The target was a Chaetoceros protein annotated as an IMS import disulfide relay-system CHCH-CHCH-like Cx9C domain-containing protein, possibly a single domain of it: MPAVLNSNELYSLGSGVNVCCNDAIKAYNEGKRDKLHPKDNKTNIDKLESCVAAVSSGAESHCTEQYGALKSCLTDNKNSWVNCMDIRRNLDLCLVKNKLGELSS

The starting design was a 70-residue minibinder: DYDFDKIFEKILKKFSKYLPKDEIKELKKYFKSSENFGNFLIILAYLVLKLSGKDKLSIREALISFEELL

The predicted pose of the binder on its target:
């Protein structure tokens, strides 16, 4: 199932997706650099969407405490990361530890 | 070479009236420190969500909407 995320979830997962979905991000960016219409870059968009869904699902199931803590911190700080950087690092480490996204290979 | 740093700056400038200045500074620091374009895509989805007024958005929807803006 594709991930449908609110702003709080998007902000919380940004760093982790960058680490866990690096190859899919590169493939999408290469297609965009070649100026492919989104229709013609569909396979890369599909891969990236699937990878984000795996990271989002994994964050909820395996990193529940860290994900919840970051979401709460961002809410309390009006989405300003300044006071939430250590908590964000903890979530990112958990996502990597659990080999989410493309790291499962 | 495609310069995602220049594109990121143009996008933030375009959306700067919709975000607090402190949030813009943090997005810039976050993007630069990652040395990768993954945060760029997530930040794009966030910005598209803020502009659309929707509660939720898929990454596919965000990417398609963003490419139409560029």
């Amino acid at each position: 199932m594709p991930a449908v995320l609110n702003s709080n979830e998007l902000y919380s997962l940004g760093s982790g997706v960058n680490v866990c979905c690096n190859d899919a991000i590169k493939a999408y960016n290469e297609g965009k650099r070649d100026k492919l219409h989104p229709k013609d870059n569909k396979t890369n968009i599909d891969k990236l969407e699937s990878c984000v869904a795996a990271v989002s699902s994994g964050a909820e199931s395996h990193c529940t405490e860290q994900y919840g803590a970051l979401k709460s911190c961002l809410t309390d700080n009006k989405n300003s990361w300044v006071n939430c950087m250590d908590i964000r690092r903890n979530l990112d480490l958990c996502l990597v530890k659990n080999k989410l996204g493309e790291l499962s290979s | 070479d495609y310069d995602f740093d220049k594109i990121f700056e143009k996008i933030l400038k375009k959306f700067s009236k919709y975000l607090p200045k402190d949030e813009i500074k943090e997005l810039k620091k976050y993007f630069k420190s990652s040395e990768n374009f993954g945060n760029f895509l997530i930040i794009l989805a966030y910005l598209v969500l803020k502009l659309s007024g929707k509660d939720k958005l898929s990454i596919r929807e965000a990417l398609i909407s963003f490419e139409e803006l560029l």

The site was mostly helical. It took in the target's N-terminal loop around Val4 and Leu5, the neighboring Leu10 and Tyr11, nonpolar side chains such as Ile25, Tyr28, Leu48, Val52 and Trp81, and charges including Lys32, Asp46 and Glu49. All structures and effects described here were computed, not determined by experiment. Every substitution was made in the binder, on the current lead.

## Trial 1

F37Y and I59L altered two helical positions: binder Phe37 had packed against target Ile25 and Asn29, and binder Ile59 against target Leu48 and Val52. The pair was predicted to be damaging, and the starting design remained the lead. No reliable binding pose emerged, so neither the added hydroxyl nor the shifted branch could be singled out.

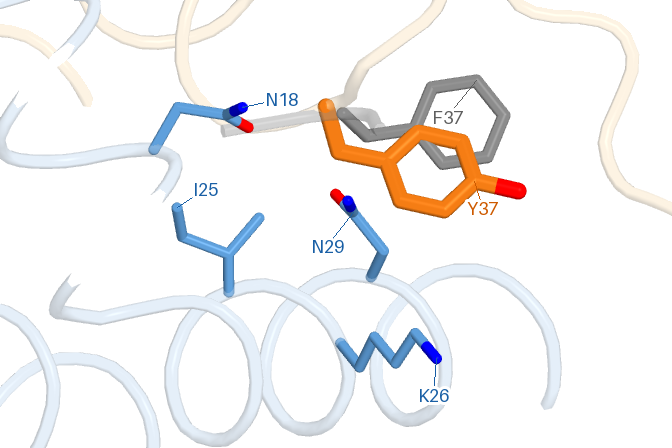
F37Y near target Asn18, Ile25, Lys26 and Asn29, with the old side chain gray, the new one orange and target residues blue. Throughout, dashed lines are the polar contacts of just the one model drawn; only those that persist from model to model count as bonds in the text.

## Trial 2

G38Y, D55T and E67L came together. Binder Gly38 had grazed target Asn18 and Ile25, and binder Asp55 the target's Leu5 to Ser7. Binder Glu67 had hydrogen-bonded to target Tyr28 and rested against Lys32. The set was predicted to be damaging and was dropped. The complex could not be modelled confidently, though crowding from a ring in place of glycine was one possibility.

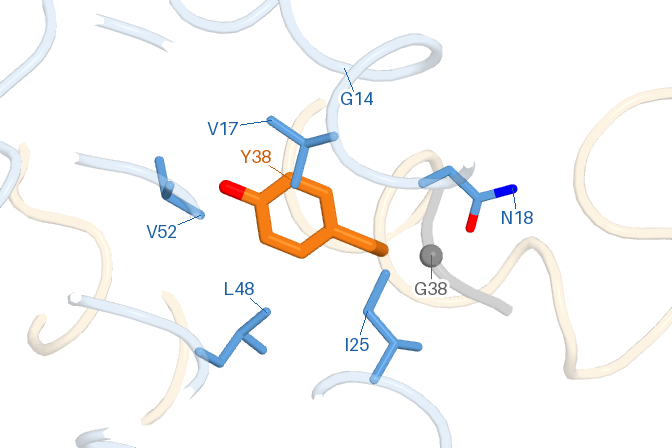
G38Y with target Gly14, Val17, Asn18 and Ile25.

## Trial 3

I64V shortened a helix 4 residue with no lasting target contact. It was predicted to be tolerated, with essentially no effect, and was not kept. Valine also stayed clear of the target, which probably explained why the missing carbon mattered so little.

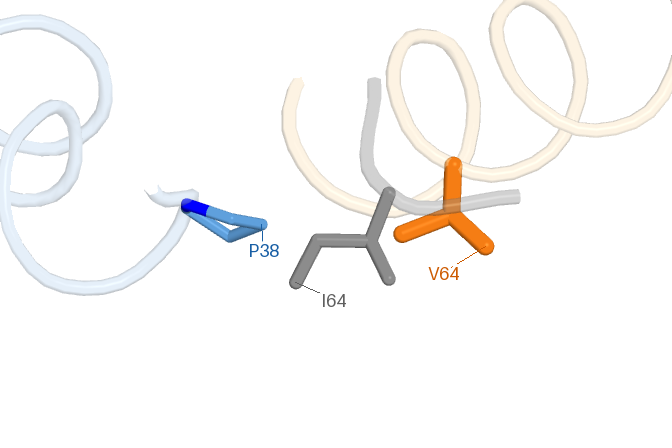
I64V with target Pro38.

## Trial 4

A45H and R60S were combined. Binder Ala45 had touched target Leu10. Binder Arg60 had packed on target Ile45 and formed salt bridges with Asp46 and Glu49, while lying near the like-charged Lys42.

Predicted to be advantageous, this variant became the current lead. Binder His45 hydrogen-bonded to the backbone of target Leu5 and packed on Asn6 and Leu10, while binder Ser60 hydrogen-bonded to target Glu49. Binder Phe37 also reached target Leu48, although binder Tyr46 left target Ser7 and Tyr11. New hydrogen bonds and relief of charge repulsion may have outweighed the lost salt bridges, but the two substitutions could not be credited separately.

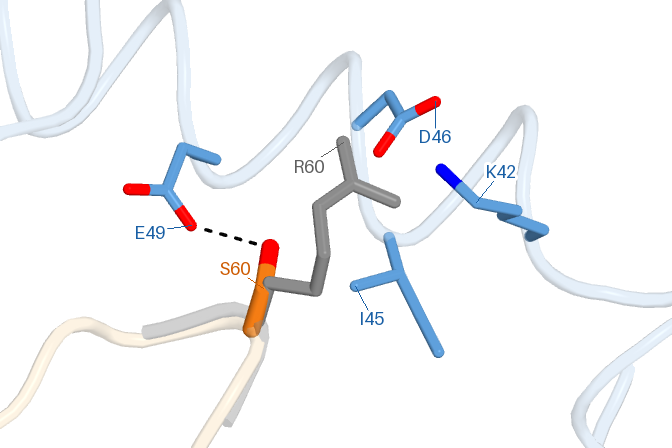
R60S with target Lys42, Ile45, Asp46 and Glu49.

## Trial 5

Y30F removed the hydroxyl from a helix 2 ring that had packed on target Tyr11 and Trp81 and hydrogen-bonded to Arg88. The substitution was predicted to be advantageous and was carried forward. Binder Phe30 gave up the hydrogen bond, kept both aromatic neighbors and added target Met85. This largely nonpolar patch apparently suited a plain phenyl ring better.

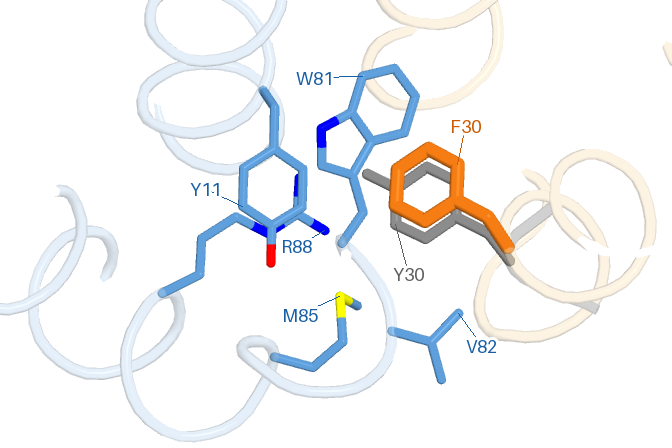
Y30F with target Tyr11, Trp81, Met85 and Arg88.

## Trial 6

Next came Y2P, S58T and E68L. Binder Tyr2 had only brushed target Asn29 and Lys32, binder Ser58 had hydrogen-bonded to target Glu49, and binder Glu68 had no stable partner on the target. Together they were predicted to be advantageous, and all entered the lead. Binder Pro2 packed on target Asn29 and binder Thr58 on target Val4, while Leu68 stayed off the interface. Better loop packing was a plausible, unisolated cause.

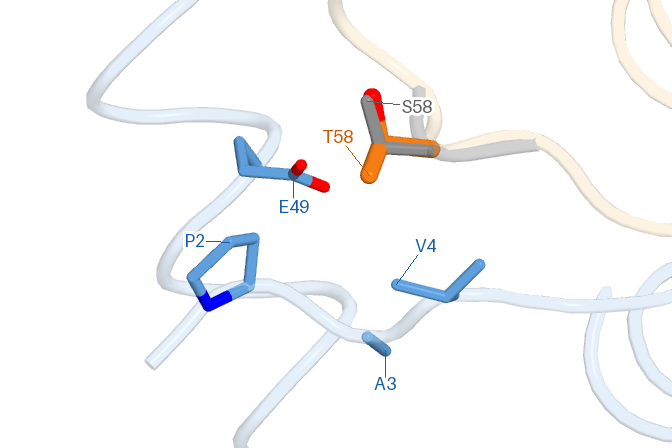
S58T with target Pro2, Ala3, Val4 and Glu49.

## Trial 7

F30W, F37L and S60N were tried together. Binder Phe30 had lain against target Tyr11, Trp81 and Met85, and binder Phe37 against target Ile25, Tyr28, Asn29 and Leu48. Binder Ser60 was only lightly engaged with target Ile45, Asp46 and Glu49.

The prediction was strongly damaging, so the lead stood. Binder Trp30 retained only target Tyr11, and binder Leu37 touched only target Ile25 and Lys26. Binder Asn60 gained hydrogen bonds to target Asp46 and Glu49, but these seemingly could not offset the thinner packing.

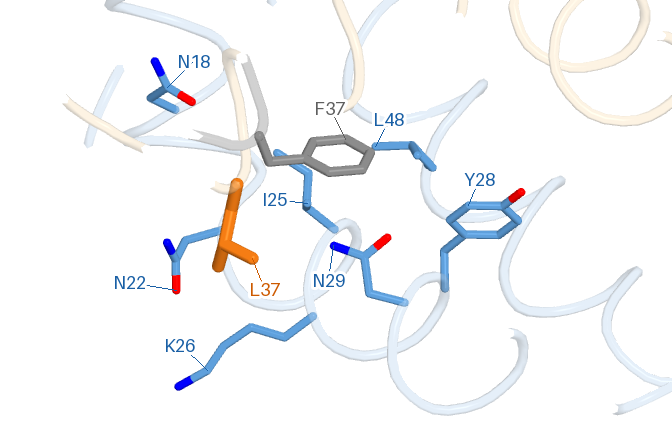
F37L with target Ile25, Lys26, Tyr28, Asn29 and Leu48.

## Trial 8

K56Y, T58R and S60H changed the loop before helix 4 and the start of that helix. Binder Lys56 had run along target Val4, Leu5 and Asn6, binder Thr58 had touched target Val4, and binder Ser60 had sat loosely by target Glu49. This combination was predicted to be severely damaging and was discarded. With no dependable pose, excess bulk beside the target was only a guess.

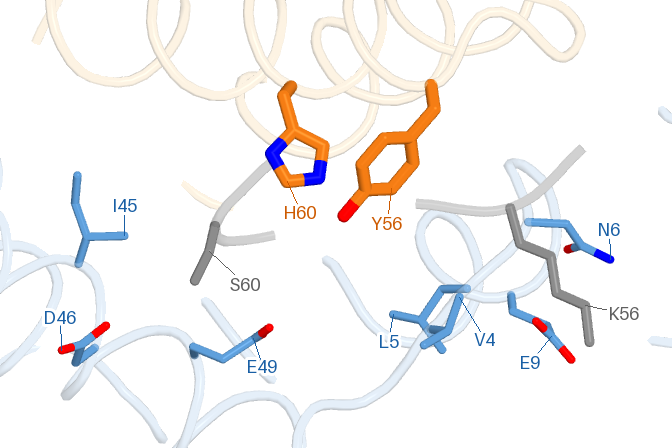
K56Y and S60H laid onto the earlier design's pose, with target Val4, Leu5, Asn6, Asp46 and Glu49.

## Trial 9

K56R alone replaced the lysine lying along target Val4 to Asn6. It was predicted to be tolerated, leaving the lead unchanged. Binder Arg56 preserved that packing and added a hydrogen bond to the target's Val4 backbone and a salt bridge with Glu9. The extra contacts brought no clear gain, perhaps because water competes well for such polar groups.

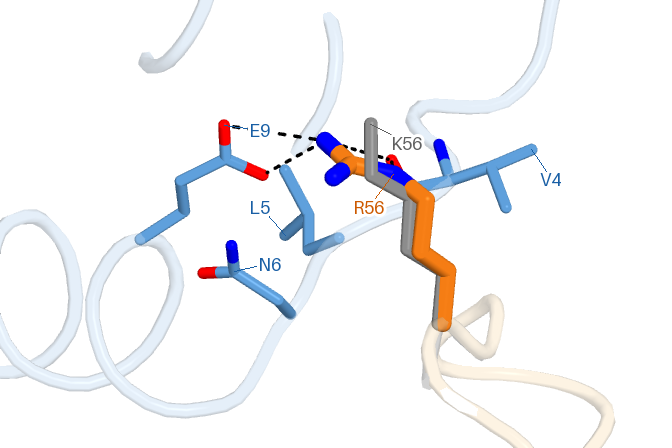
K56R with target Val4, Leu5, Asn6 and Glu9.

## Trial 10

F30W was paired with F37I, replacing the binder rings that met the target around Trp81 and between Ile25 and Leu48, respectively. A strongly damaging effect was predicted, and neither was retained. Binder Trp30 held target Tyr11 and Trp81 but lost Met85, and binder Ile37 reached only target Ile25. As in trial 7, the aliphatic side chain seemed unable to span the patch, although tryptophan could have shared the blame.

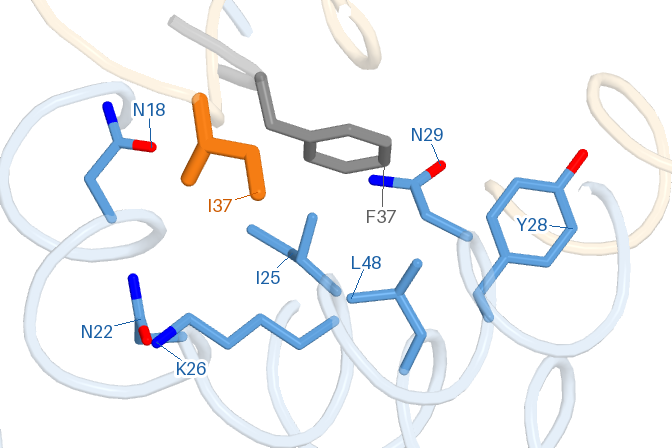
F37I with target Ile25, Tyr28, Asn29 and Leu48.

## Trial 11

K29E and K56E reversed two charges. Binder Lys29 had skimmed target Val82, and binder Lys56 had packed on target Val4 to Asn6. The reversals were predicted to be damaging and were set aside. Binder Glu29 made no persistent contact, binder Glu56 kept the old packing, and binder Leu49 lost target Asn6. These small shifts explained little, though repulsion between binder Glu56 and target Glu9 may have contributed.

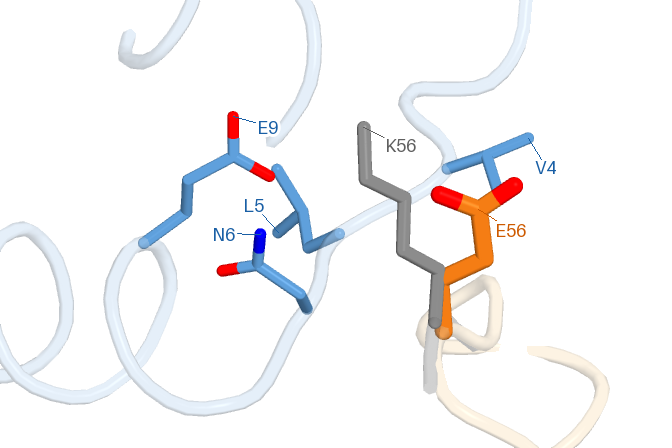
K56E with target Val4, Leu5, Asn6 and Glu9.

## Trial 12

I59F put a ring where binder Ile59 had nestled among target Leu10, Leu48 and Val52. On its own, it was predicted to be severely damaging and was rejected. The model gave no trustworthy pose, suggesting that this hydrophobic pocket had too little room for phenylalanine.

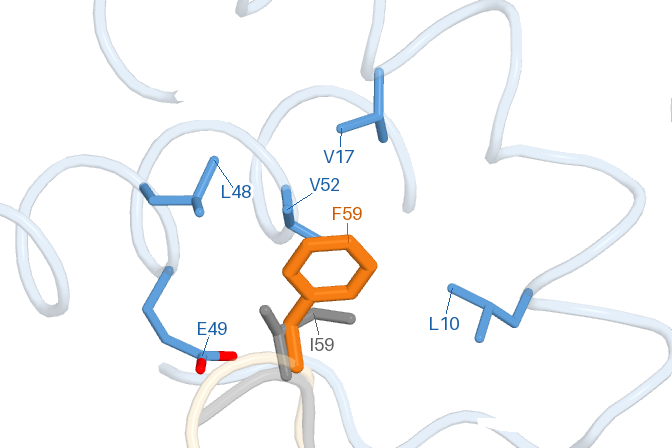
I59F with target Leu10, Leu48, Glu49 and Val52.

## Trial 13

L63Q and I64L changed adjacent helix 4 residues. Binder Leu63 had packed on target Tyr28 and Ile45, whereas binder Ile64 had scarcely met target Lys42 and Ile45. The pair was predicted to be highly damaging and went no further. No pose was well defined. Since position 64 had tolerated valine, a polar amide on the nonpolar patch was the likelier, though unproven, cause.

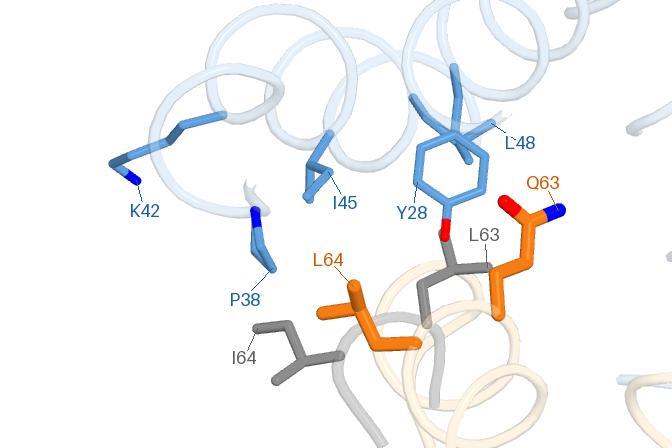
L63Q and I64L with target Tyr28, Lys42, Ile45 and Leu48.

## Trial 14

N36E and Y46L replaced binder Asn36, which had touched target Asn18, and binder Tyr46, which had leaned on target Trp81. Their joint effect was predicted to be strongly damaging, and the lead was kept. Without a credible pose, the new charge and the lost aromatic packing remained equally possible explanations.

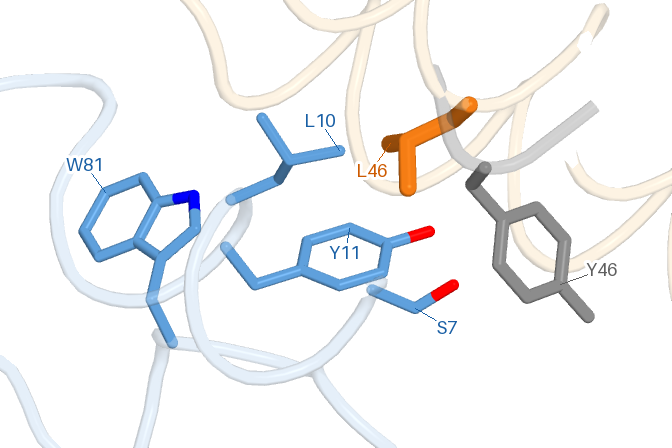
Y46L with target Ser7, Leu10, Tyr11 and Trp81.

## Trial 15

K56T accompanied E67L. Binder Lys56 had covered target Val4 to Asn6, and binder Glu67 had made a hydrogen bond to target Tyr28 and a salt bridge with Lys32.

This variant was predicted to be highly damaging and was not adopted. Binder Thr56 touched only target Val4, while binder Leu67 packed on target Tyr28, Lys32, Pro38 and Ile45. Binder Leu49 lost target Asn6 and Ser7, and the hydrogen bond from binder Gly38 to target Asn18 disappeared. The added packing apparently did not repay the lost polar bonds and looser hold on the target's N-terminal segment.

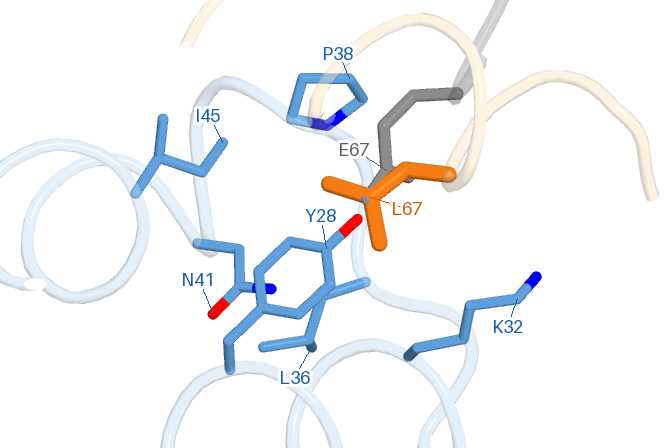
E67L with target Tyr28, Lys32, Pro38 and Ile45.

## Trial 16

I42T and I59V each shrank an isoleucine. Binder Ile42 had contacted target Leu10, Tyr11, Gly14 and Trp81, and binder Ile59 target Leu10, Leu48 and Val52.

The pair was predicted to be advantageous and became the current lead. Binder Thr42 kept target Tyr11 and Trp81. Binder Val59 retained its pocket contacts and added a backbone hydrogen bond to target Glu49, although binder Glu67 lost its bond to target Tyr28. Smaller side chains may have let the helices seat more closely, but neither substitution was tested alone.

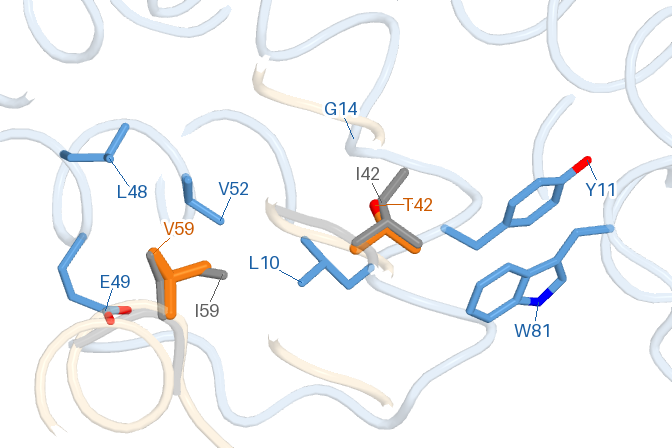
I59V and I42T with target Leu10, Tyr11, Leu48, Glu49, Val52 and Trp81.

## The final design

The best design overall came from trial 16 and carried Y2P, Y30F, I42T, A45H, S58T, I59V, R60S and E68L. It was predicted to be far better than the start, with a confidently modelled interface.

Its sequence was: DPDFDKIFEKILKKFSKYLPKDEIKELKKFFKSSENFGNFLTILHYLVLKLSGKDKLTVSEALISFELLL

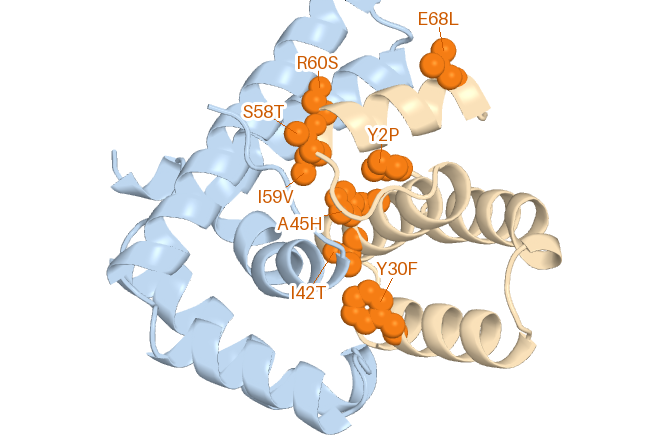
The whole final complex, with the target pale blue, the binder pale orange and side chains that differ from the start as orange spheres.

## What the target wanted

The predictions favored closely fitted nonpolar side chains at the heart of the interface. These were phenylalanine at binder position 30 against target Tyr11, Trp81 and Met85, and a small β-branched residue at binder position 59 among target Leu10, Leu48 and Val52. Evidence from combined substitutions also supported keeping binder Phe37 across target Ile25 to Leu48, binder Tyr46 on target Trp81, and binder Leu63 on target Tyr28 and Ile45.

Around these, the favored binder had His45 and the Leu57 backbone hydrogen-bonding to target Leu5, and a long basic residue at position 56 along the same target loop. It kept Gly38 by target Asn18, placed a compact Thr42 by target Trp81 and a small polar Ser60 by target Glu49, and paired Glu67 with target Lys32.

The clearest thing to avoid was phenylalanine at binder position 59. Less certainly, the predictions disfavored tryptophan at binder position 30, aliphatic residues at 37, a polar residue at 63, short or acidic residues at 56, and leucine at 67.